Designing a minibinder against the ferric uptake regulation protein

The target was the ferric uptake regulation protein of Brucella abortus biovar 1.

Target sequence: MNKPYTKPDYEQELRRAGVRITRPRRIILNILNETEDHPDALEIFRRAVEEDDSISLSTVYRTMKLLEERGAIHRHAFAGGPSRFEQASGAHHDHIIDMDSGDVVEFHSDKIEKLQEEIARSLGFEIVHHRLELYCKKLKS

Starting binder sequence: QRRVDRVVPTAVVPIESPDEARRVAVREFERLFDAADAIFKASGVKDIDDDDLDGTIAVRGNRVYVRMEGTRQ

Modelled complex:
């Protein structure tokens, strides 16, 4: 039986922190709620400006930082690249980074989790949290 | 309100190809934004809203220009 996961209510999280929900911020939050990819701040900005051309990149990035500080989204900073953002979820997943395109593929493997736990325990540790990123190139076939 | 020269971290970063411009611009914007935000927080500025810290990005030739500026109420 899979554990249910509920998407964070971004607007409510910010309101709990005393943050005003301005029209620009609501637009940004809607984009985040609808996205299934891992956009960087500039891509979120590009989408937001299509709805309201007065929105600034700074407003986008600040909103993302506020959400990250509240634990509502995760930031992934890959070497040589900009931060990418994804919704926080209870389901754990790892990332493949396509080194040619920069695309991110999410995956989950019980085998990898089990092996990580075995290694940590054999060294006298318990895993509290982990991240796994595989930098890859696509196979030809 | 005086926006200019209050908090103005800037970067001029060379690029080797136009394909790099977007990646370099976003990375440098993030770095400068975080630096400026830390300065505001350390100085006790309390009324920062969406318009108090703004950034511009320009690409000209083989360089990326990033400028952060802040204003006060």

All structures and effects described here came from computation, and none was measured in an experiment.

The first design made three replacements in the binder: R to H at position 22, D to I at position 34 and D to E at position 50. In the first helix, R22 had formed a salt bridge with target D40 and rested on L42, while D34 had hydrogen bonded to target Y61 and paired with K65. The loop residue D50 had paired with target R25. The result was a predicted loss, and the binder could not be placed reliably. The starting design remained the incumbent, the best so far and the basis for further replacements.

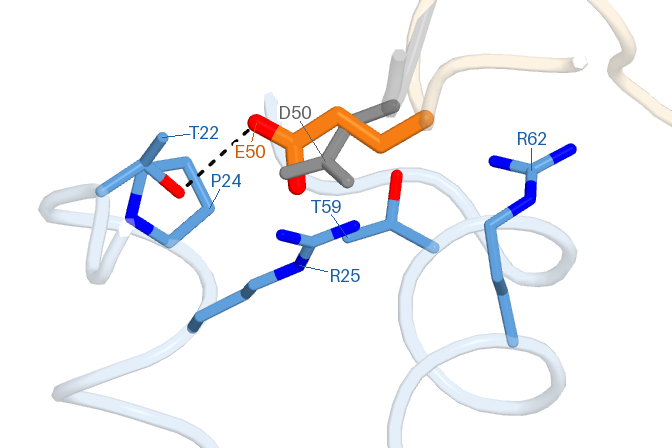
D to E at position 50 near target R25, T59 and R62, with the old side chain gray, the new one orange and target residues blue. Each close-up shows one of several predicted models, with close polar atoms joined by dashes; a bond that most other predictions lack is treated as absent in the text.

The second design replaced only R with Y at position 22, the partner of target D40. This was predicted to impair binding, and no dependable pose emerged. An aromatic ring apparently could not make up for the missing positive charge.

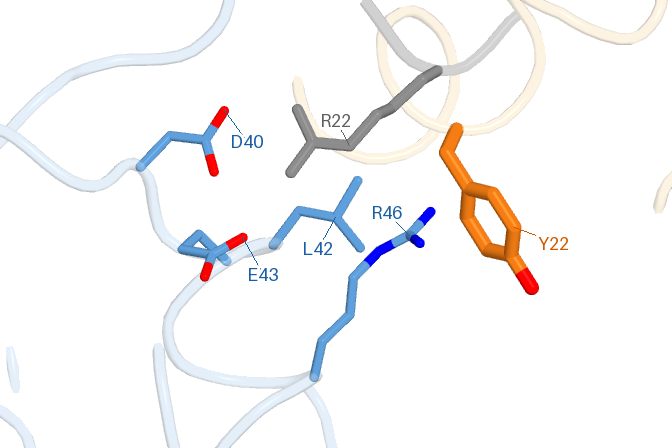
R to Y at position 22, with target D40, L42, E43 and R46.

The third design combined F to W at position 29, F to H at position 33 and K to R at position 41, all in the first helix. F29 had lain against target L57, S58 and Y61, F33 against target S58, Y61, R62 and K65, and K41 near the similarly charged target K65. The set was predicted to be tolerated, and the incumbent stayed. W29 kept the same partners, H33 touched only target Y61 and R62, and R41 made no lasting contact. New backbone hydrogen bonds from the binder's loop to target R62 may have offset the salt bridges lost by binder D37.

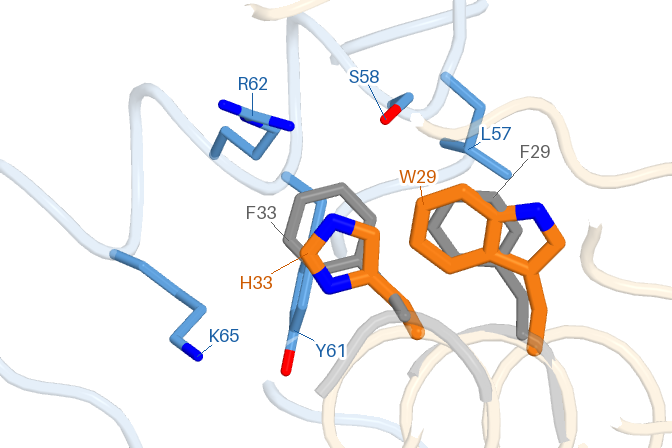
F to H at position 33 and F to W at position 29, with target L57, S58, Y61, R62 and K65.

The fourth design carried V to I at position 26, F to D at position 33 and D to R at position 34. V26 had touched target L42 and P82, and the other two had both engaged target Y61 and K65. Predicted affinity decreased, with no trustworthy pose. Losing the ring or bringing a positive charge toward target K65 could have been responsible, but the effects could not be separated.

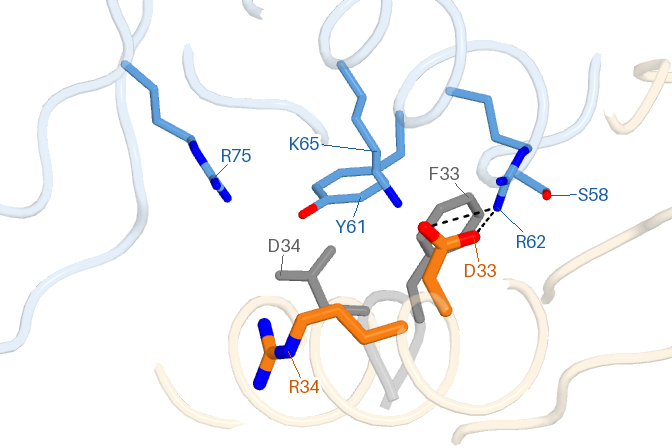
F to D at position 33 and D to R at position 34, with target Y61, R62, K65 and R75.

The fifth design brought together R to F at position 22, D to W at position 50 and L to S at position 53. R22 and D50 had paired with target D40 and R25 respectively, and the backbone of L53, in the second strand, had hydrogen bonded to target S58. It was expected to be a weaker binder, and its placement was uncertain. Removing the charged partners was a plausible cause.

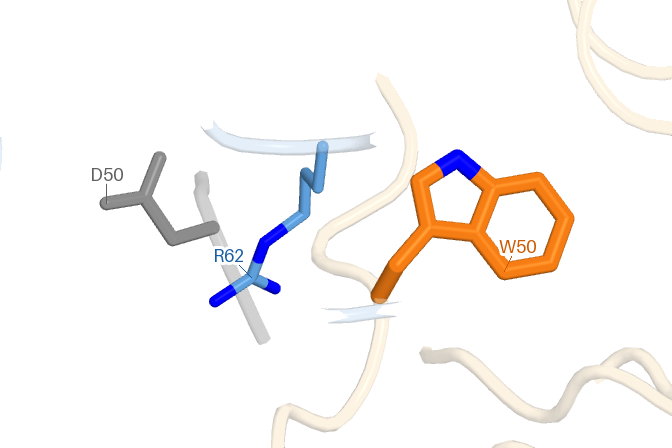
D to W at position 50 near target R62, with the old binder laid onto the new pose.

The sixth design changed V to L at position 26, where valine had met target L42 and P82. This was predicted to improve binding, and it became the incumbent. L26 kept both neighbours and also reached target D40, although binder D50 lost its salt bridge to target R25. The longer side chain probably filled this largely nonpolar patch better, and leucine also suits a helix better than valine does.

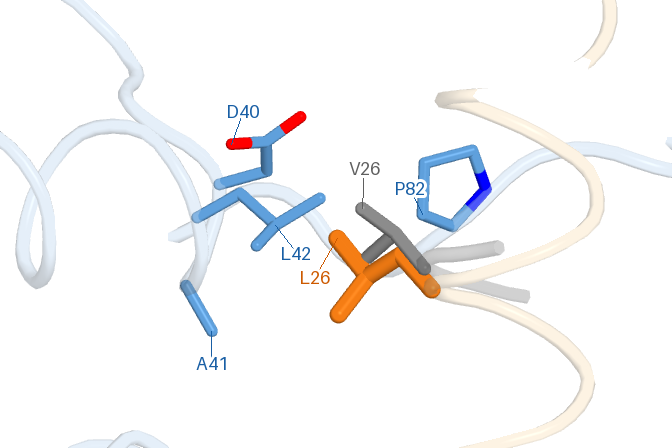
V to L at position 26, with target D40, A41, L42 and P82.

The seventh design changed F to N at position 29, whose ring had covered target L57, S58 and Y61. The predicted loss was large, and no reliable pose remained. A small polar amide was probably a poor substitute for a broad hydrophobic surface here.

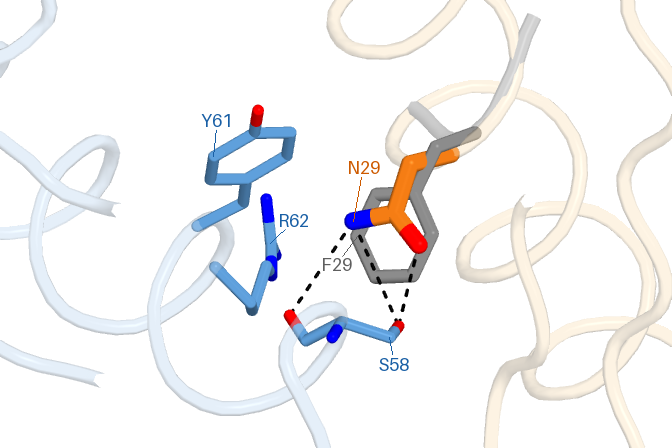
F to N at position 29 near target S58, Y61 and R62, with the old binder laid onto the new pose.

The eighth design changed F to Y at position 33, which had sat among target S58, Y61, R62 and K65. The replacement was predicted to be advantageous and joined L26 in the incumbent. Y33 touched the same residues, while binder D50 regained target R25 and binder D37 lost its pairing with target R62. A ring with a polar tip may suit these polar surroundings, but no new hydrogen bond appeared to explain the gain.

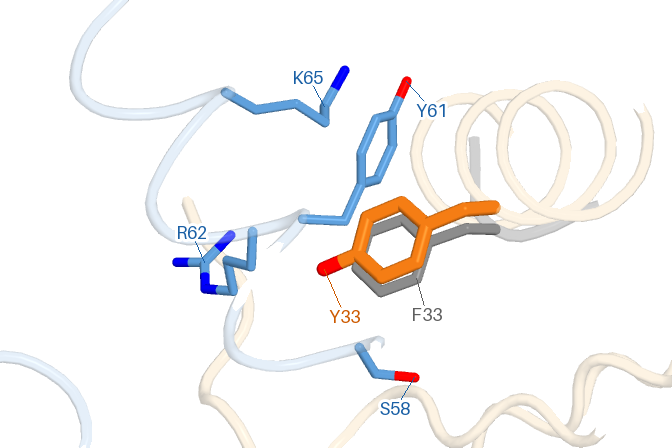
F to Y at position 33, with target S58, Y61, R62 and K65.

The ninth design changed D to W at position 49, a loop residue that only grazed target R62 in the incumbent. It was predicted to be damaging. W49 did settle against target V19, R62 and L66, but binder I48 lost its backbone hydrogen bond to target R62, and binder D37 switched from target K65 to R62. The bulky ring likely disturbed nearby polar contacts, and an acid had been removed from a basic region.

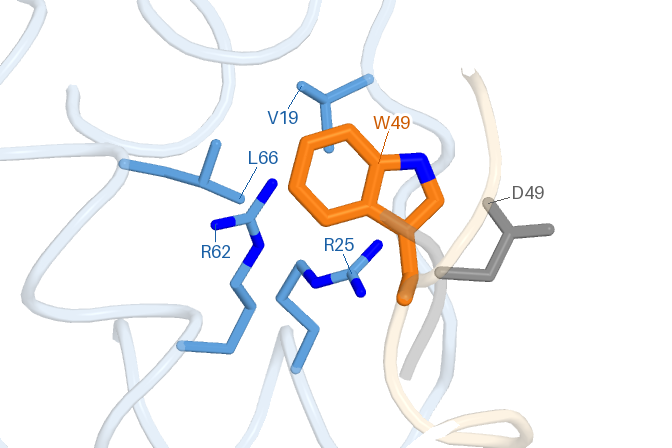
D to W at position 49, with target V19, R25, R62 and L66.

The tenth design combined L to F at position 26, I to T at position 48 and D to K at position 50. L26 had touched target D40, L42 and P82, I48 had leaned on and hydrogen bonded to target R62, and D50 had paired with target R25. Predicted affinity decreased sharply. The binder shifted, F26 now met target A41, L42 and L57, and the salt bridges to target D40 and R25 disappeared, though T48 kept the backbone bond. Crowding by the ring and the charge reversal were both possible causes.

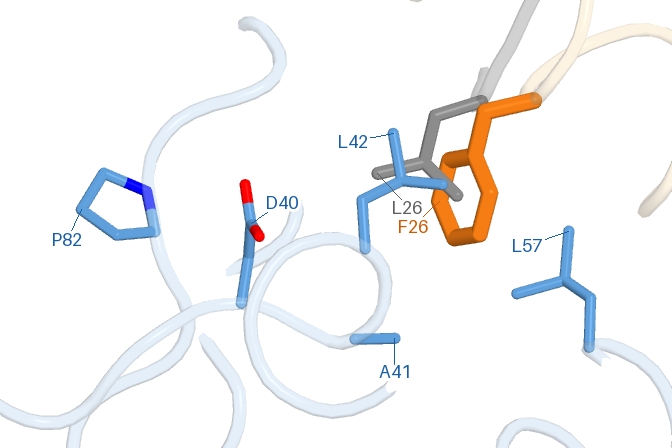
L to F at position 26, with target D40, A41, L42, L57 and P82.

The eleventh design changed A to V at position 36, a helix site with no persistent target contact. Predicted binding was essentially unchanged, and the incumbent was kept. Valine did not engage the target either, which probably explained the indifference.

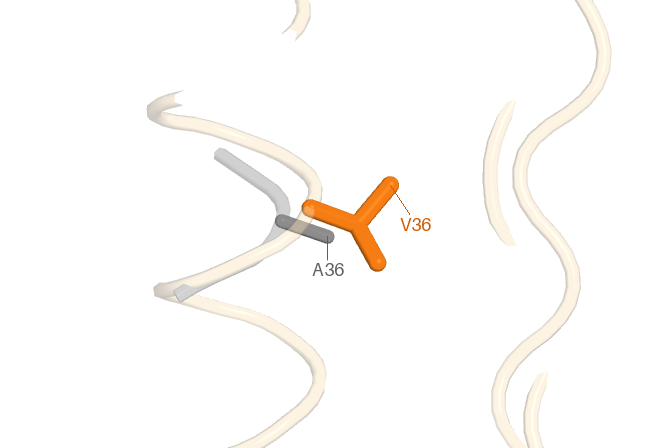
A to V at position 36, with no target residue close enough to draw.

The twelfth design changed R to N at position 23, in the first helix. R23 had hydrogen bonded to the backbone of target G80 and touched P82. The replacement was predicted to be tolerated but was not adopted. N23 kept only the contact with target P82. New links from binder D34 to target R75 and from binder D54 to target S58 may have compensated.

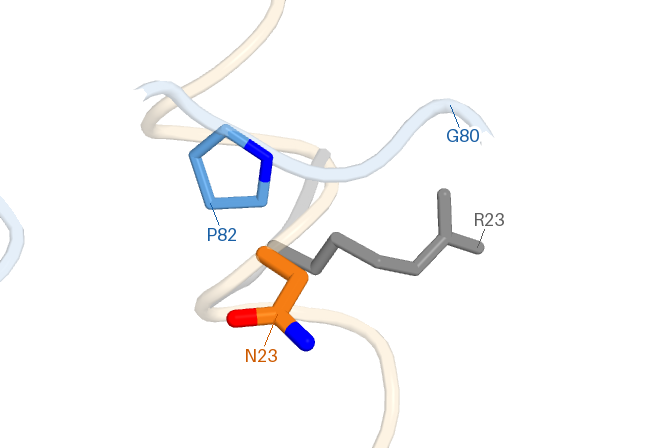
R to N at position 23, with target G80 and P82.

The thirteenth design changed D to S at position 34, the partner of target Y61 and K65. This was predicted to impair binding severely, leaving no credible pose. Serine can hydrogen bond, but it is shorter and uncharged, so it probably could not serve both partners.

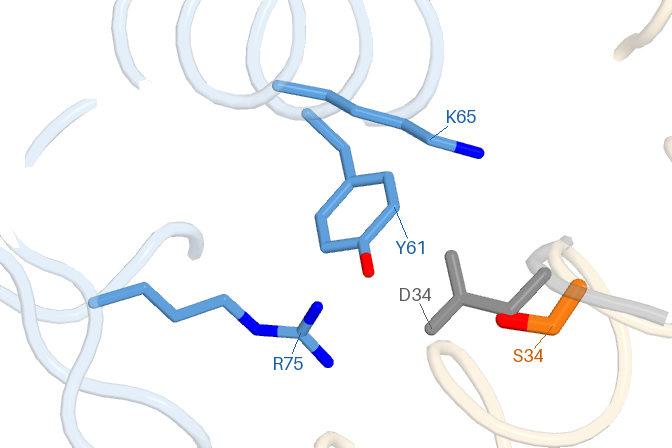
D to S at position 34, with target Y61, K65 and R75.

The fourteenth design carried R to L at position 2, D to K at position 54 and R to K at position 60. R2, in a loop, and R60, in the second strand, had made no steady contact, while D54 in that strand had brushed target S58. The outcome was a large predicted loss. The new residues touched the target as little as the old, so their own contacts did not explain it. Elsewhere, binder Y33 and I48 lost packing against target R62, and binder D50 lost target R25. Reversing a charge near a basic surface may have contributed.

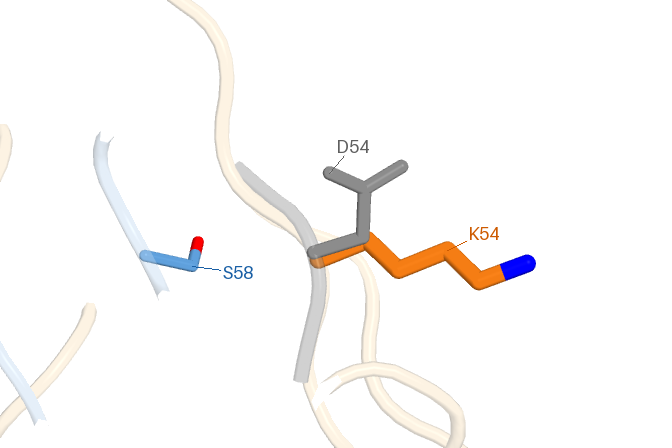
D to K at position 54, with target S58.

The fifteenth design combined R to N at position 23, L to I at position 53 and R to K at position 60. R23 had engaged target G80 and P82, L53 had only skimmed target S58, and R60 had lacked a stable partner. Predicted affinity increased, and all three replacements entered the incumbent. N23 touched target P82, I53 and K60 behaved like their predecessors, and binder D54 gained a hydrogen bond to target S58. Isoleucine favors strands and may have steadied this one, but it was never tested alone, so the gain belonged to the combination.

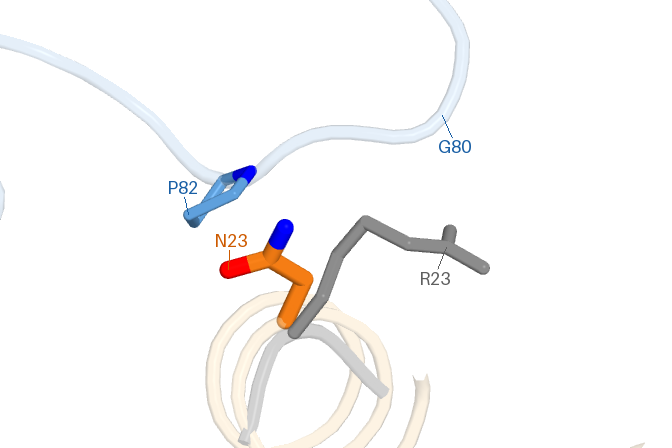
R to N at position 23, shown beside target G80 and P82.

The sixteenth design changed I to L at position 48, which had held target R62 through packing and a backbone hydrogen bond. The swap was predicted to be neutral, and the incumbent stood. L48 preserved both interactions, suggesting that the branching of this side chain mattered little.

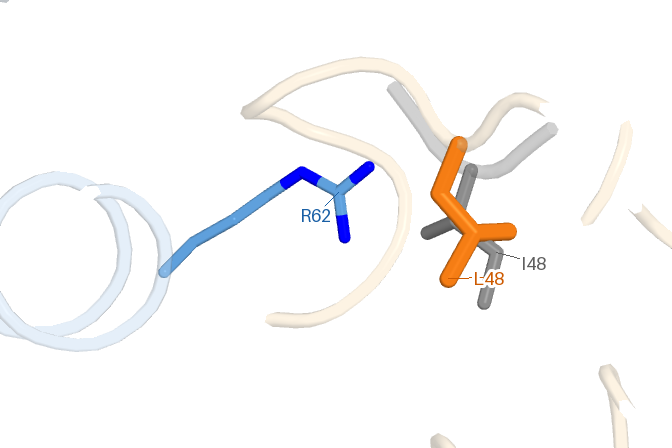
I to L at position 48, with target R62.

The seventeenth design changed D to V at position 34, where aspartate had linked target Y61 and K65. It was expected to be a much weaker binder and could not be positioned with confidence. Valine's side chain offers neither a charge nor a hydrogen bond, which, together with the serine result, pointed to a need for the carboxylate.

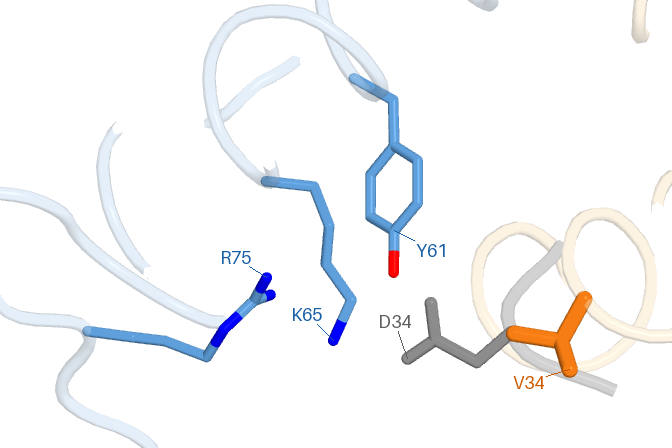
D to V at position 34, with target Y61, K65 and R75.

The best design overall was the fifteenth, carrying N23, L26, Y33, I53 and K60. It was predicted to bind far better than the start, and its modelled interface was moderately confident.

Final binder sequence: QRRVDRVVPTAVVPIESPDEARNVALREFERLYDAADAIFKASGVKDIDDDDIDGTIAVKGNRVYVRMEGTRQ

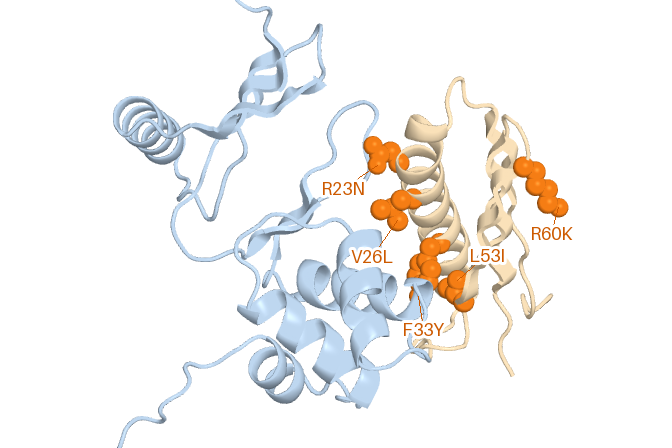
The whole final complex, with the target pale blue, the binder pale orange and side chains that differ from the start as orange spheres.

The predictions favored a binder helix with a hydrophobic face and well-placed charges. This meant arginine at position 22 for target D40, leucine at 26 for target L42 and P82, a large aromatic residue at 29 for target L57 and Y61, tyrosine at 33 beside target Y61 and R62, and aspartate at 34 for target Y61 and K65. Binder E30, never varied, hydrogen bonded to target S83. Beyond the helix, the binder's acidic D49 and D50 faced target R20, R25 and R62, an aliphatic residue at 48 lay against target R62, and binder D54 and G55 hydrogen bonded to target S58. Positions 23, 36 and 48 allowed some variation.

The predictions disfavored removing the charge at binder position 22 or 34, a small polar residue at 29, and tryptophan at 49. They also argued against phenylalanine at 26 and lysine at 50 or 54, though less firmly, because those appeared only alongside other replacements.